Engineer: The binder covers a surface of a DUF1330 domain-containing protein from Pseudomonadota, where a helical stretch leads through a loop into a strand. It is a helical minibinder of 77 residues.

The target sequence is: MAAYFIFSHKVTDTNKLNNQYLPQSIDTFKGFDIEILVVDQNIEIIEGDTKNDRTVVLKFKNREQALGWYNCDAYQKVVHLRHESTDGTAVLCDEFDMNSI

The starting binder is: NLKEAEEEEMRRFLQTMAGFLRLLAEEELGSAEAAEEEYQEMMSAIERGEVRDLQALVALFNRGIRKVKREQRAAAQ

How do the two fit together?

Analyst: Every structure and outcome here is a computer prediction of binding, with nothing measured. The binder's first helix lies along the target's helical stretch and loop, from Asn18 to Lys30. Its third helix follows the target's strand, from Glu35 to Asp40.

Engineer: With the starting binder as the current lead, what does Glu27Asp in the first helix do?

Analyst: Predicted binding is about the same, so the edit is not kept. Both side chains rest against target Lys30. Aspartate has the same charge and is one carbon shorter, which apparently still leaves enough reach.

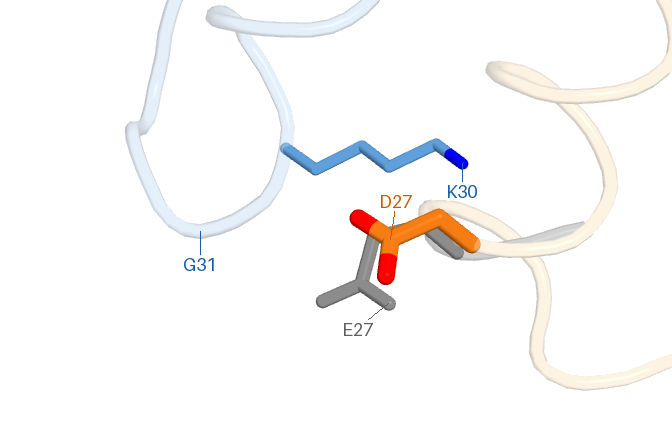
Glu27Asp beside target Lys30 and Gly31, with the old side chain in gray, the new one in orange and target residues in blue. Dashes in these pictures mark polar contacts in a single prediction; a bond that most other predictions lack is treated as absent in the text.

Engineer: What about Leu23Tyr in the first helix, with Leu54Ile and Asn62His in the third?

Analyst: That mutant ranks far worse than the current lead. Beforehand, binder Leu23 grazes target Lys30, binder Leu54 sits against target Val39, and binder Asn62 hydrogen-bonds to the backbone of target Ile36. Afterwards the model cannot place the binder reliably, so there are no new contacts to read, and no single edit can be blamed.

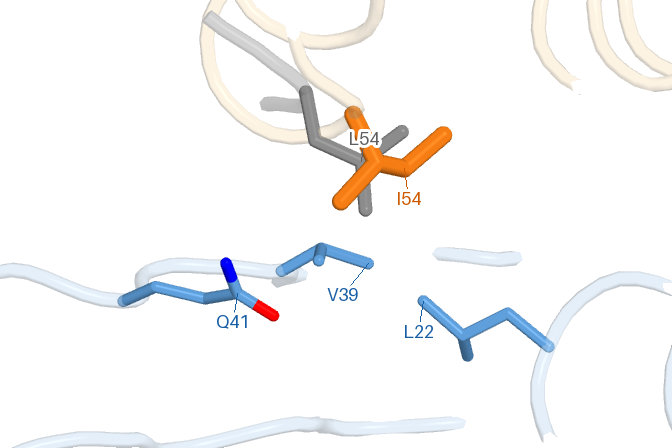
Leu54Ile with target Leu22, Val39 and Gln41.

Engineer: How does Glu28Lys in the first helix fare?

Analyst: Predicted binding is stronger, and this mutant becomes the current lead. The binder's glutamate sits near target Asp33, putting like charges together. Lysine reverses the charge and hydrogen-bonds to the backbone of target Ile34. The gain plausibly comes from relieving that repulsion, adding the bond, or both.

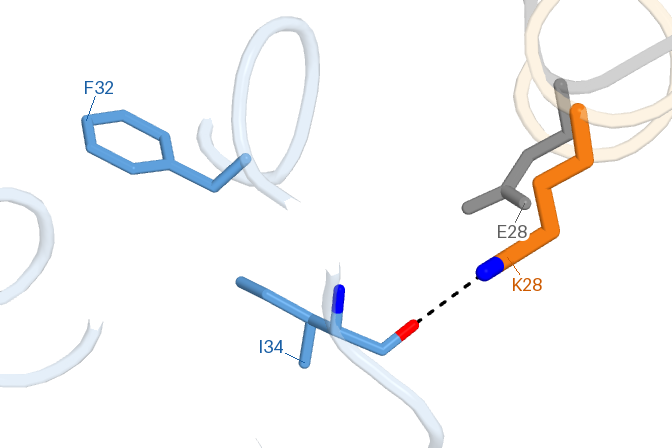
Glu28Lys with target Phe32 and Ile34.

Engineer: And Phe13Tyr in the first helix, together with Leu54Ile and Gln55Glu in the third?

Analyst: By the model, it is far less likely to bind. In the current lead, binder Phe13 contacts target Asn18 and Leu22, while binder Leu54 and Gln55 meet target Val39. Gln55 also lies against target Asp40 and hydrogen-bonds to its backbone. The mutant has no dependable bound arrangement. A glutamate beside Asp40 could be repelled, and Leu54Ile recurs from the earlier large loss, but neither is isolated.

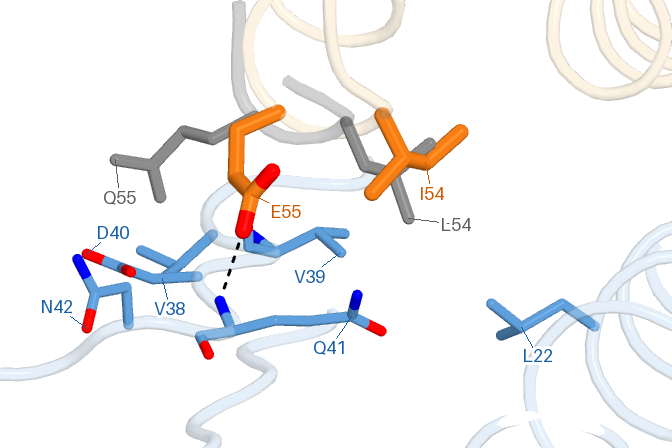
Gln55Glu and Leu54Ile with target Leu22 and the stretch from Val38 to Asn42.

Engineer: What happens with Phe13Thr alone?

Analyst: The edit is predicted to be harmful. Threonine still touches target Asn18 and adds a hydrogen bond to target Asn19, but it loses the ring's contact with target Leu22. Elsewhere, binder Leu54 gains contact with target Gln41, and binder Gln55 forms a backbone-to-backbone hydrogen bond with target Val39. This mix of gains and losses does not clearly explain the drop.

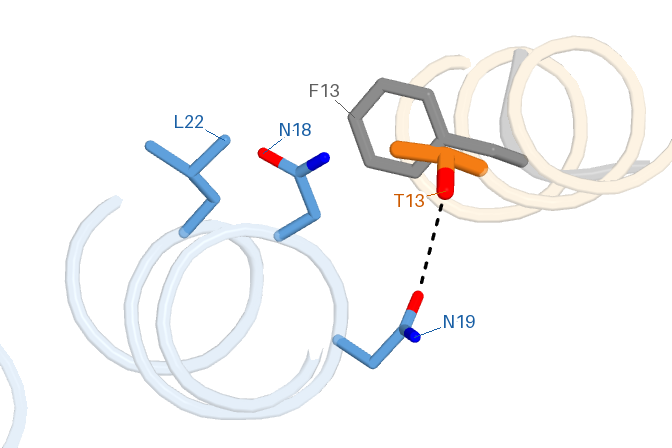
Phe13Thr with target Asn18, Asn19 and Leu22.

Engineer: What does Phe20His do, further along that helix?

Analyst: Predicted binding is much stronger, making this the current lead. Phenylalanine simply leans on target Pro23. Histidine keeps that contact, reaches target Ile26, and hydrogen-bonds to both the Pro23 backbone and target Asp27. Binder Leu21 also comes against Ile26. A ring with polar nitrogens seems well suited to a patch that mixes hydrophobic surface with oxygen atoms.

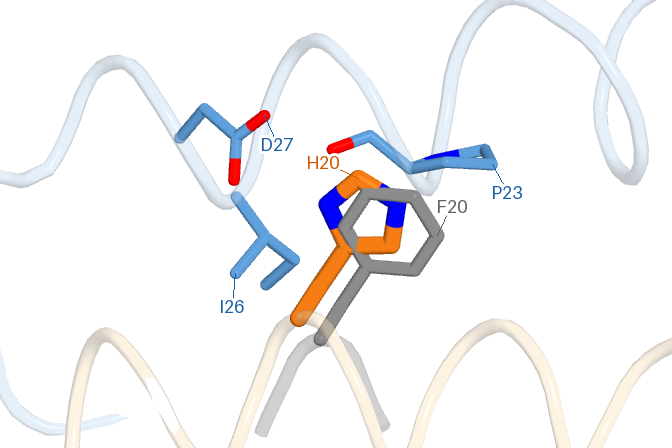
Phe20His with target Pro23, Ile26 and Asp27.

Engineer: And Leu24Pro, also in the first helix?

Analyst: It ranks about level and is not carried forward. Leucine contacts target Phe29, whereas proline contacts target Ile26, so one hydrophobic contact may stand in for another. Proline usually strains a helix, although no net cost shows here.

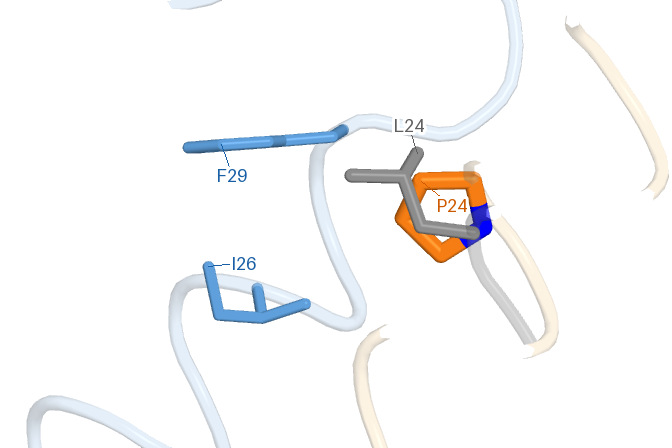
Leu24Pro with target Ile26 and Phe29.

Engineer: What is the effect of Lys69Arg in the third helix?

Analyst: The predicted effect is neutral, and the current lead stays. Both side chains are positive, and neither makes lasting contact with the target.

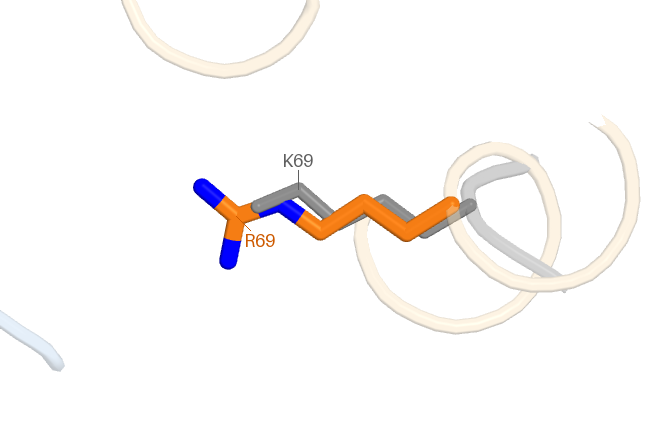
Lys69Arg, with no target residue near enough to draw.

Engineer: How about the reverse exchange in the first helix, Arg11Lys?

Analyst: It is predicted to be harmless, with no gain to keep. This position does not consistently engage the target with either residue, and the charge is preserved.

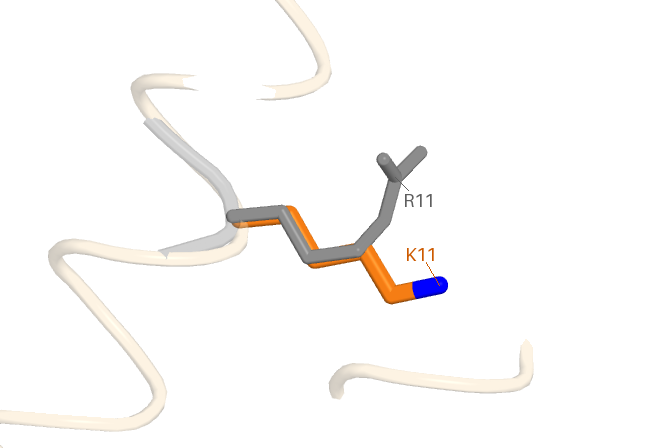
Arg11Lys, with no target residue in drawing range.

Engineer: What comes of combining Leu23Gly and Glu27Asp in the first helix with Glu38Ile in the second?

Analyst: The mutant ranks better, and all three edits enter the current lead. Binder position 23 goes from brushing target Asp27 to brushing target Lys30. The binder's own Asp27, like the glutamate it replaces, rests on Lys30 and hydrogen-bonds to the backbone of target Gly31. Binder position 38 has no stable target contact either way.

Nearby, binder Leu24 gains contacts with target Ile26 and Lys30. Smaller neighbours may let it settle closer, but no edit can take the credit alone, and Glu27Asp by itself is neutral in the starting binder.

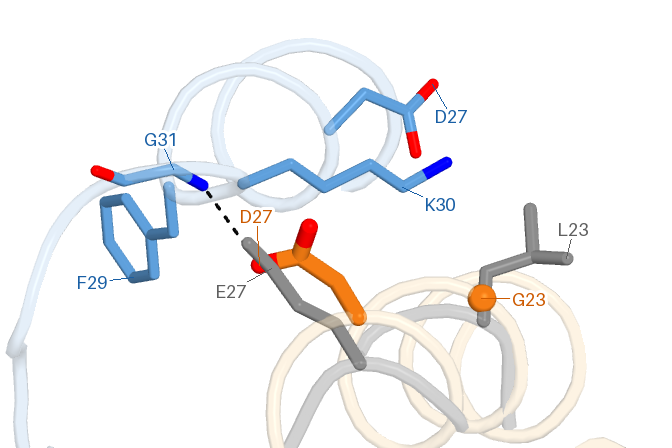
Glu27Asp and Leu23Gly with target Asp27, Phe29, Lys30 and Gly31.

Engineer: Back at binder position 28, what does Lys28Leu do?

Analyst: Predicted binding hardly moves, so lysine stays. Leucine gives up the hydrogen bond to the backbone of target Ile34 and only skims that residue and target Phe32. Since the bond appears dispensable, the benefit of Glu28Lys probably lies more in removing the negative charge near target Asp33.

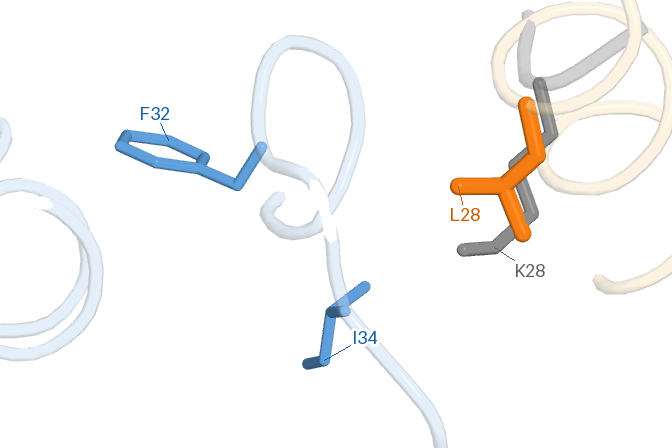
Lys28Leu with target Phe32 and Ile34.

Engineer: And Asp53Ser, in the loop before the third helix?

Analyst: The model finds it about as likely to bind, and it is not adopted. The edit removes a charge at a position where neither residue holds a contact with the target.

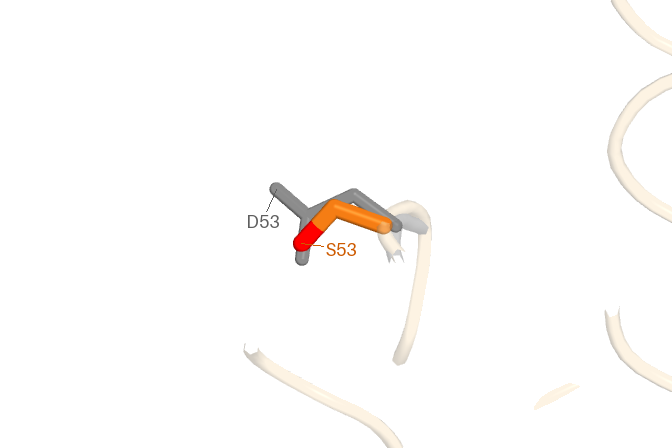
Asp53Ser, with no target residue close enough to show.

Engineer: What about Ser31Asp, in the loop after the first helix?

Analyst: The ranking is essentially unchanged, and serine remains. This edit adds a negative charge, but neither side chain has a regular partner on the target, which may be why it is tolerated.

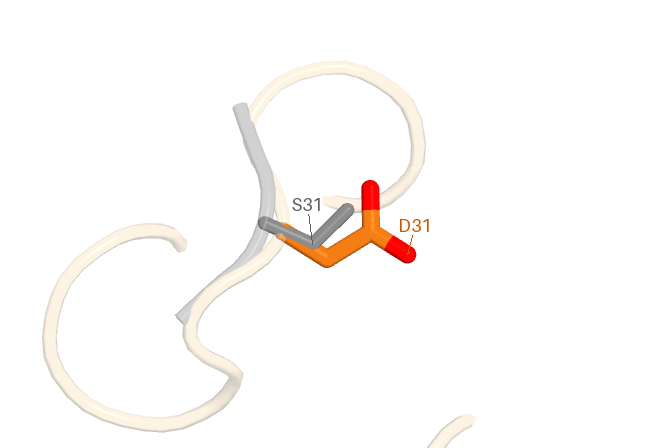
Ser31Asp, with no target residue near enough to appear.

Engineer: How does Phe13Asn in the first helix compare with the current lead?

Analyst: It ranks about the same, so phenylalanine is retained. Asparagine trades the ring's contacts with target Asn18 and Leu22 for hydrogen bonds to the Asn18 backbone and target Asn19. An aromatic ring therefore seems unnecessary here. The backbone bond might compensate in a way that threonine's contacts do not, but the two edits sit in different versions of the binder, so the comparison is uncertain.

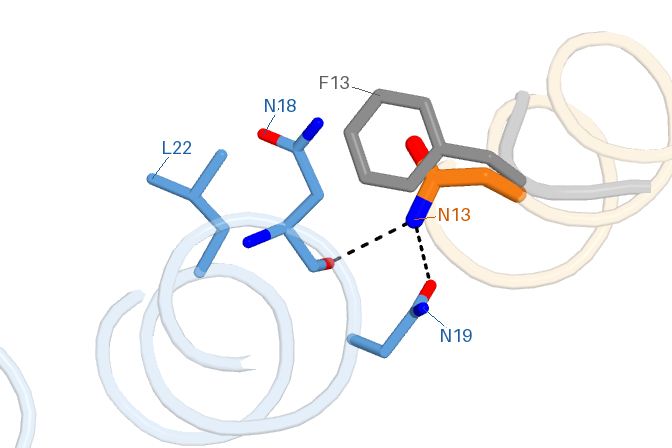
Phe13Asn with target Asn18, Asn19 and Leu22.

Engineer: What happens with Met17Ala in the first helix, plus Gln55Phe and Arg66Tyr in the third?

Analyst: Predicted binding is weaker. Binder Met17 spans target Leu22, Pro23 and Ile26, while alanine scarcely reaches Ile26. At binder position 55, phenylalanine keeps contact with target Asp40 but loses target Val39. Binder Arg66 forms a salt bridge with target Glu35, whereas the uncharged tyrosine finds no lasting partner. Any of these losses could contribute.

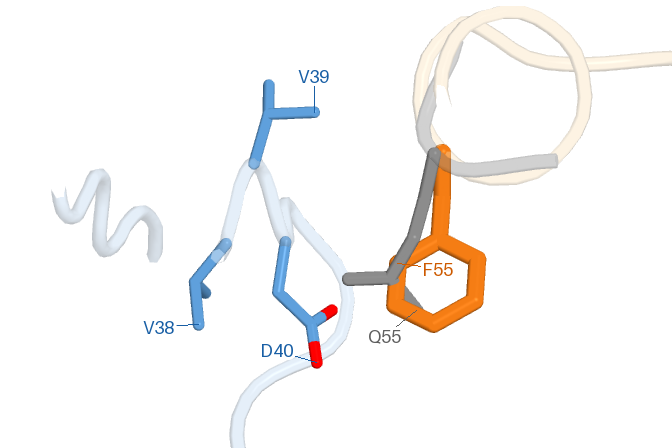
Gln55Phe with target Val38, Val39 and Asp40.

Engineer: And Asp27Leu in the binder's first helix?

Analyst: The predicted effect is negative. Leucine still lies against target Lys30, but the hydrogen bond to the backbone of target Gly31 disappears, and binder Leu24 loses contact with target Ile26. Aspartate and glutamate can both make that bond and complement a lysine's charge, which suggests that this target loop prefers an acidic partner.

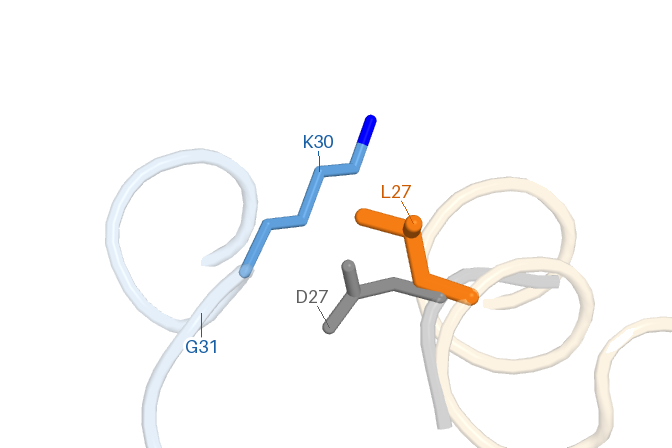
Asp27Leu with target Lys30 and Gly31.

Engineer: What about His20Asn and Gly23Lys in the first helix, with Asn62Thr in the third?

Analyst: This mutant ranks worse. Asparagine at binder position 20 reproduces histidine's contacts, and binder Lys23 adds a salt bridge to target Asp27. However, binder Thr62 lacks the hydrogen bond to the backbone of target Ile36 and only grazes that residue, while binder Leu24 loses target Lys30. Those losses may outweigh the new bridge, though the edits cannot be separated.

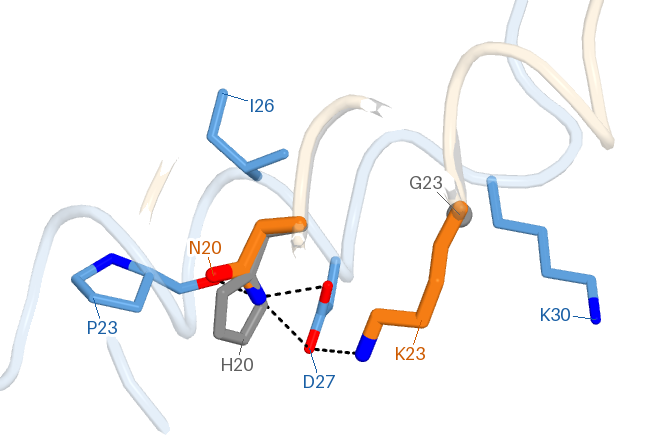
His20Asn and Gly23Lys with target Pro23, Ile26, Asp27 and Lys30.

Engineer: How does Met17Val in the first helix fare?

Analyst: Predicted binding is similar, and methionine stays. The shorter valine keeps target Leu22 but loses target Pro23 and Ile26, while binder Leu54 gains contact with Leu22, perhaps compensating. Methionine's full reach does not appear essential.

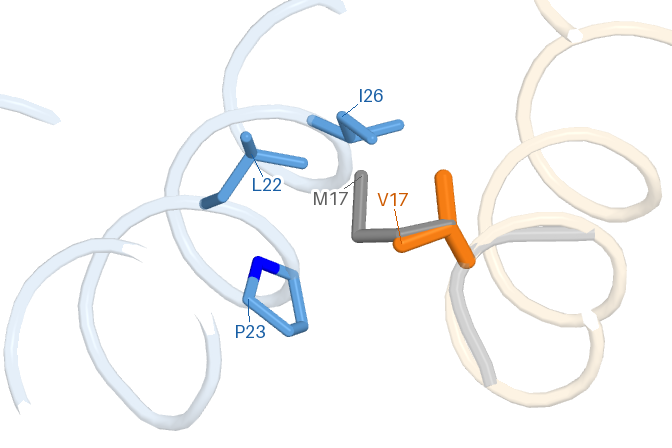
Met17Val with target Leu22, Pro23 and Ile26.

Engineer: Which design is best overall?

Analyst: It is the one carrying Phe20His, Leu23Gly, Glu27Asp, Glu28Lys and Glu38Ile. It ranks far better than the start, and its interface is predicted with confidence.

Its sequence is: NLKEAEEEEMRRFLQTMAGHLRGLAEDKLGSAEAAEEIYQEMMSAIERGEVRDLQALVALFNRGIRKVKREQRAAAQ

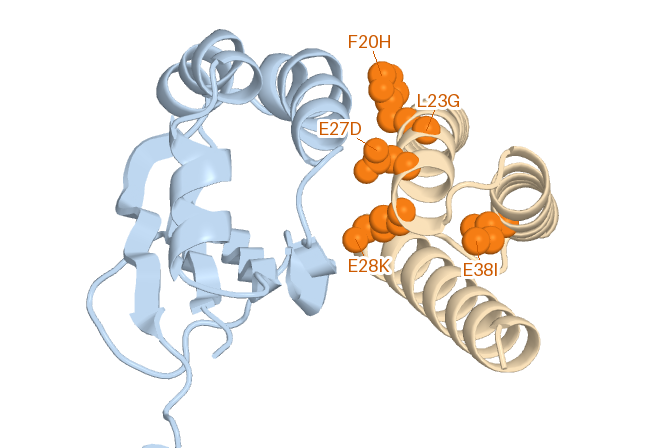
The whole final complex, with the target in pale blue, the binder in pale orange and side chains that differ from the start as orange spheres.

Engineer: So what does this target want from a binder?

Analyst: On the binder's first helix, the predictions most clearly favor a residue at position 20 that both fits against target Pro23 and Ile26 and hydrogen-bonds to the Pro23 backbone and target Asp27, as histidine does. Around it, hydrophobic binder residues 17, 21 and 24 cover the target's helical face, with some latitude in shape at 17 and 24. Binder position 13 accepts phenylalanine or asparagine. At the target's loop, the predictions favor an acidic residue at binder position 27, and lysine or leucine at 28. Glycine at 23 has support only in combination.

On the third helix, the best design retains Leu54, Gln55 and Val58 around target Val39. It also keeps binder Asn62 bonded to the strand's backbone and binder Arg66 paired with target Glu35. Every mutant that edits this set ranks worse, though each carries several edits.

The predictions argue against threonine at binder position 13, phenylalanine at 20, leucine at 27 and glutamate at 28. Single edits at positions without lasting target contact make little predicted difference.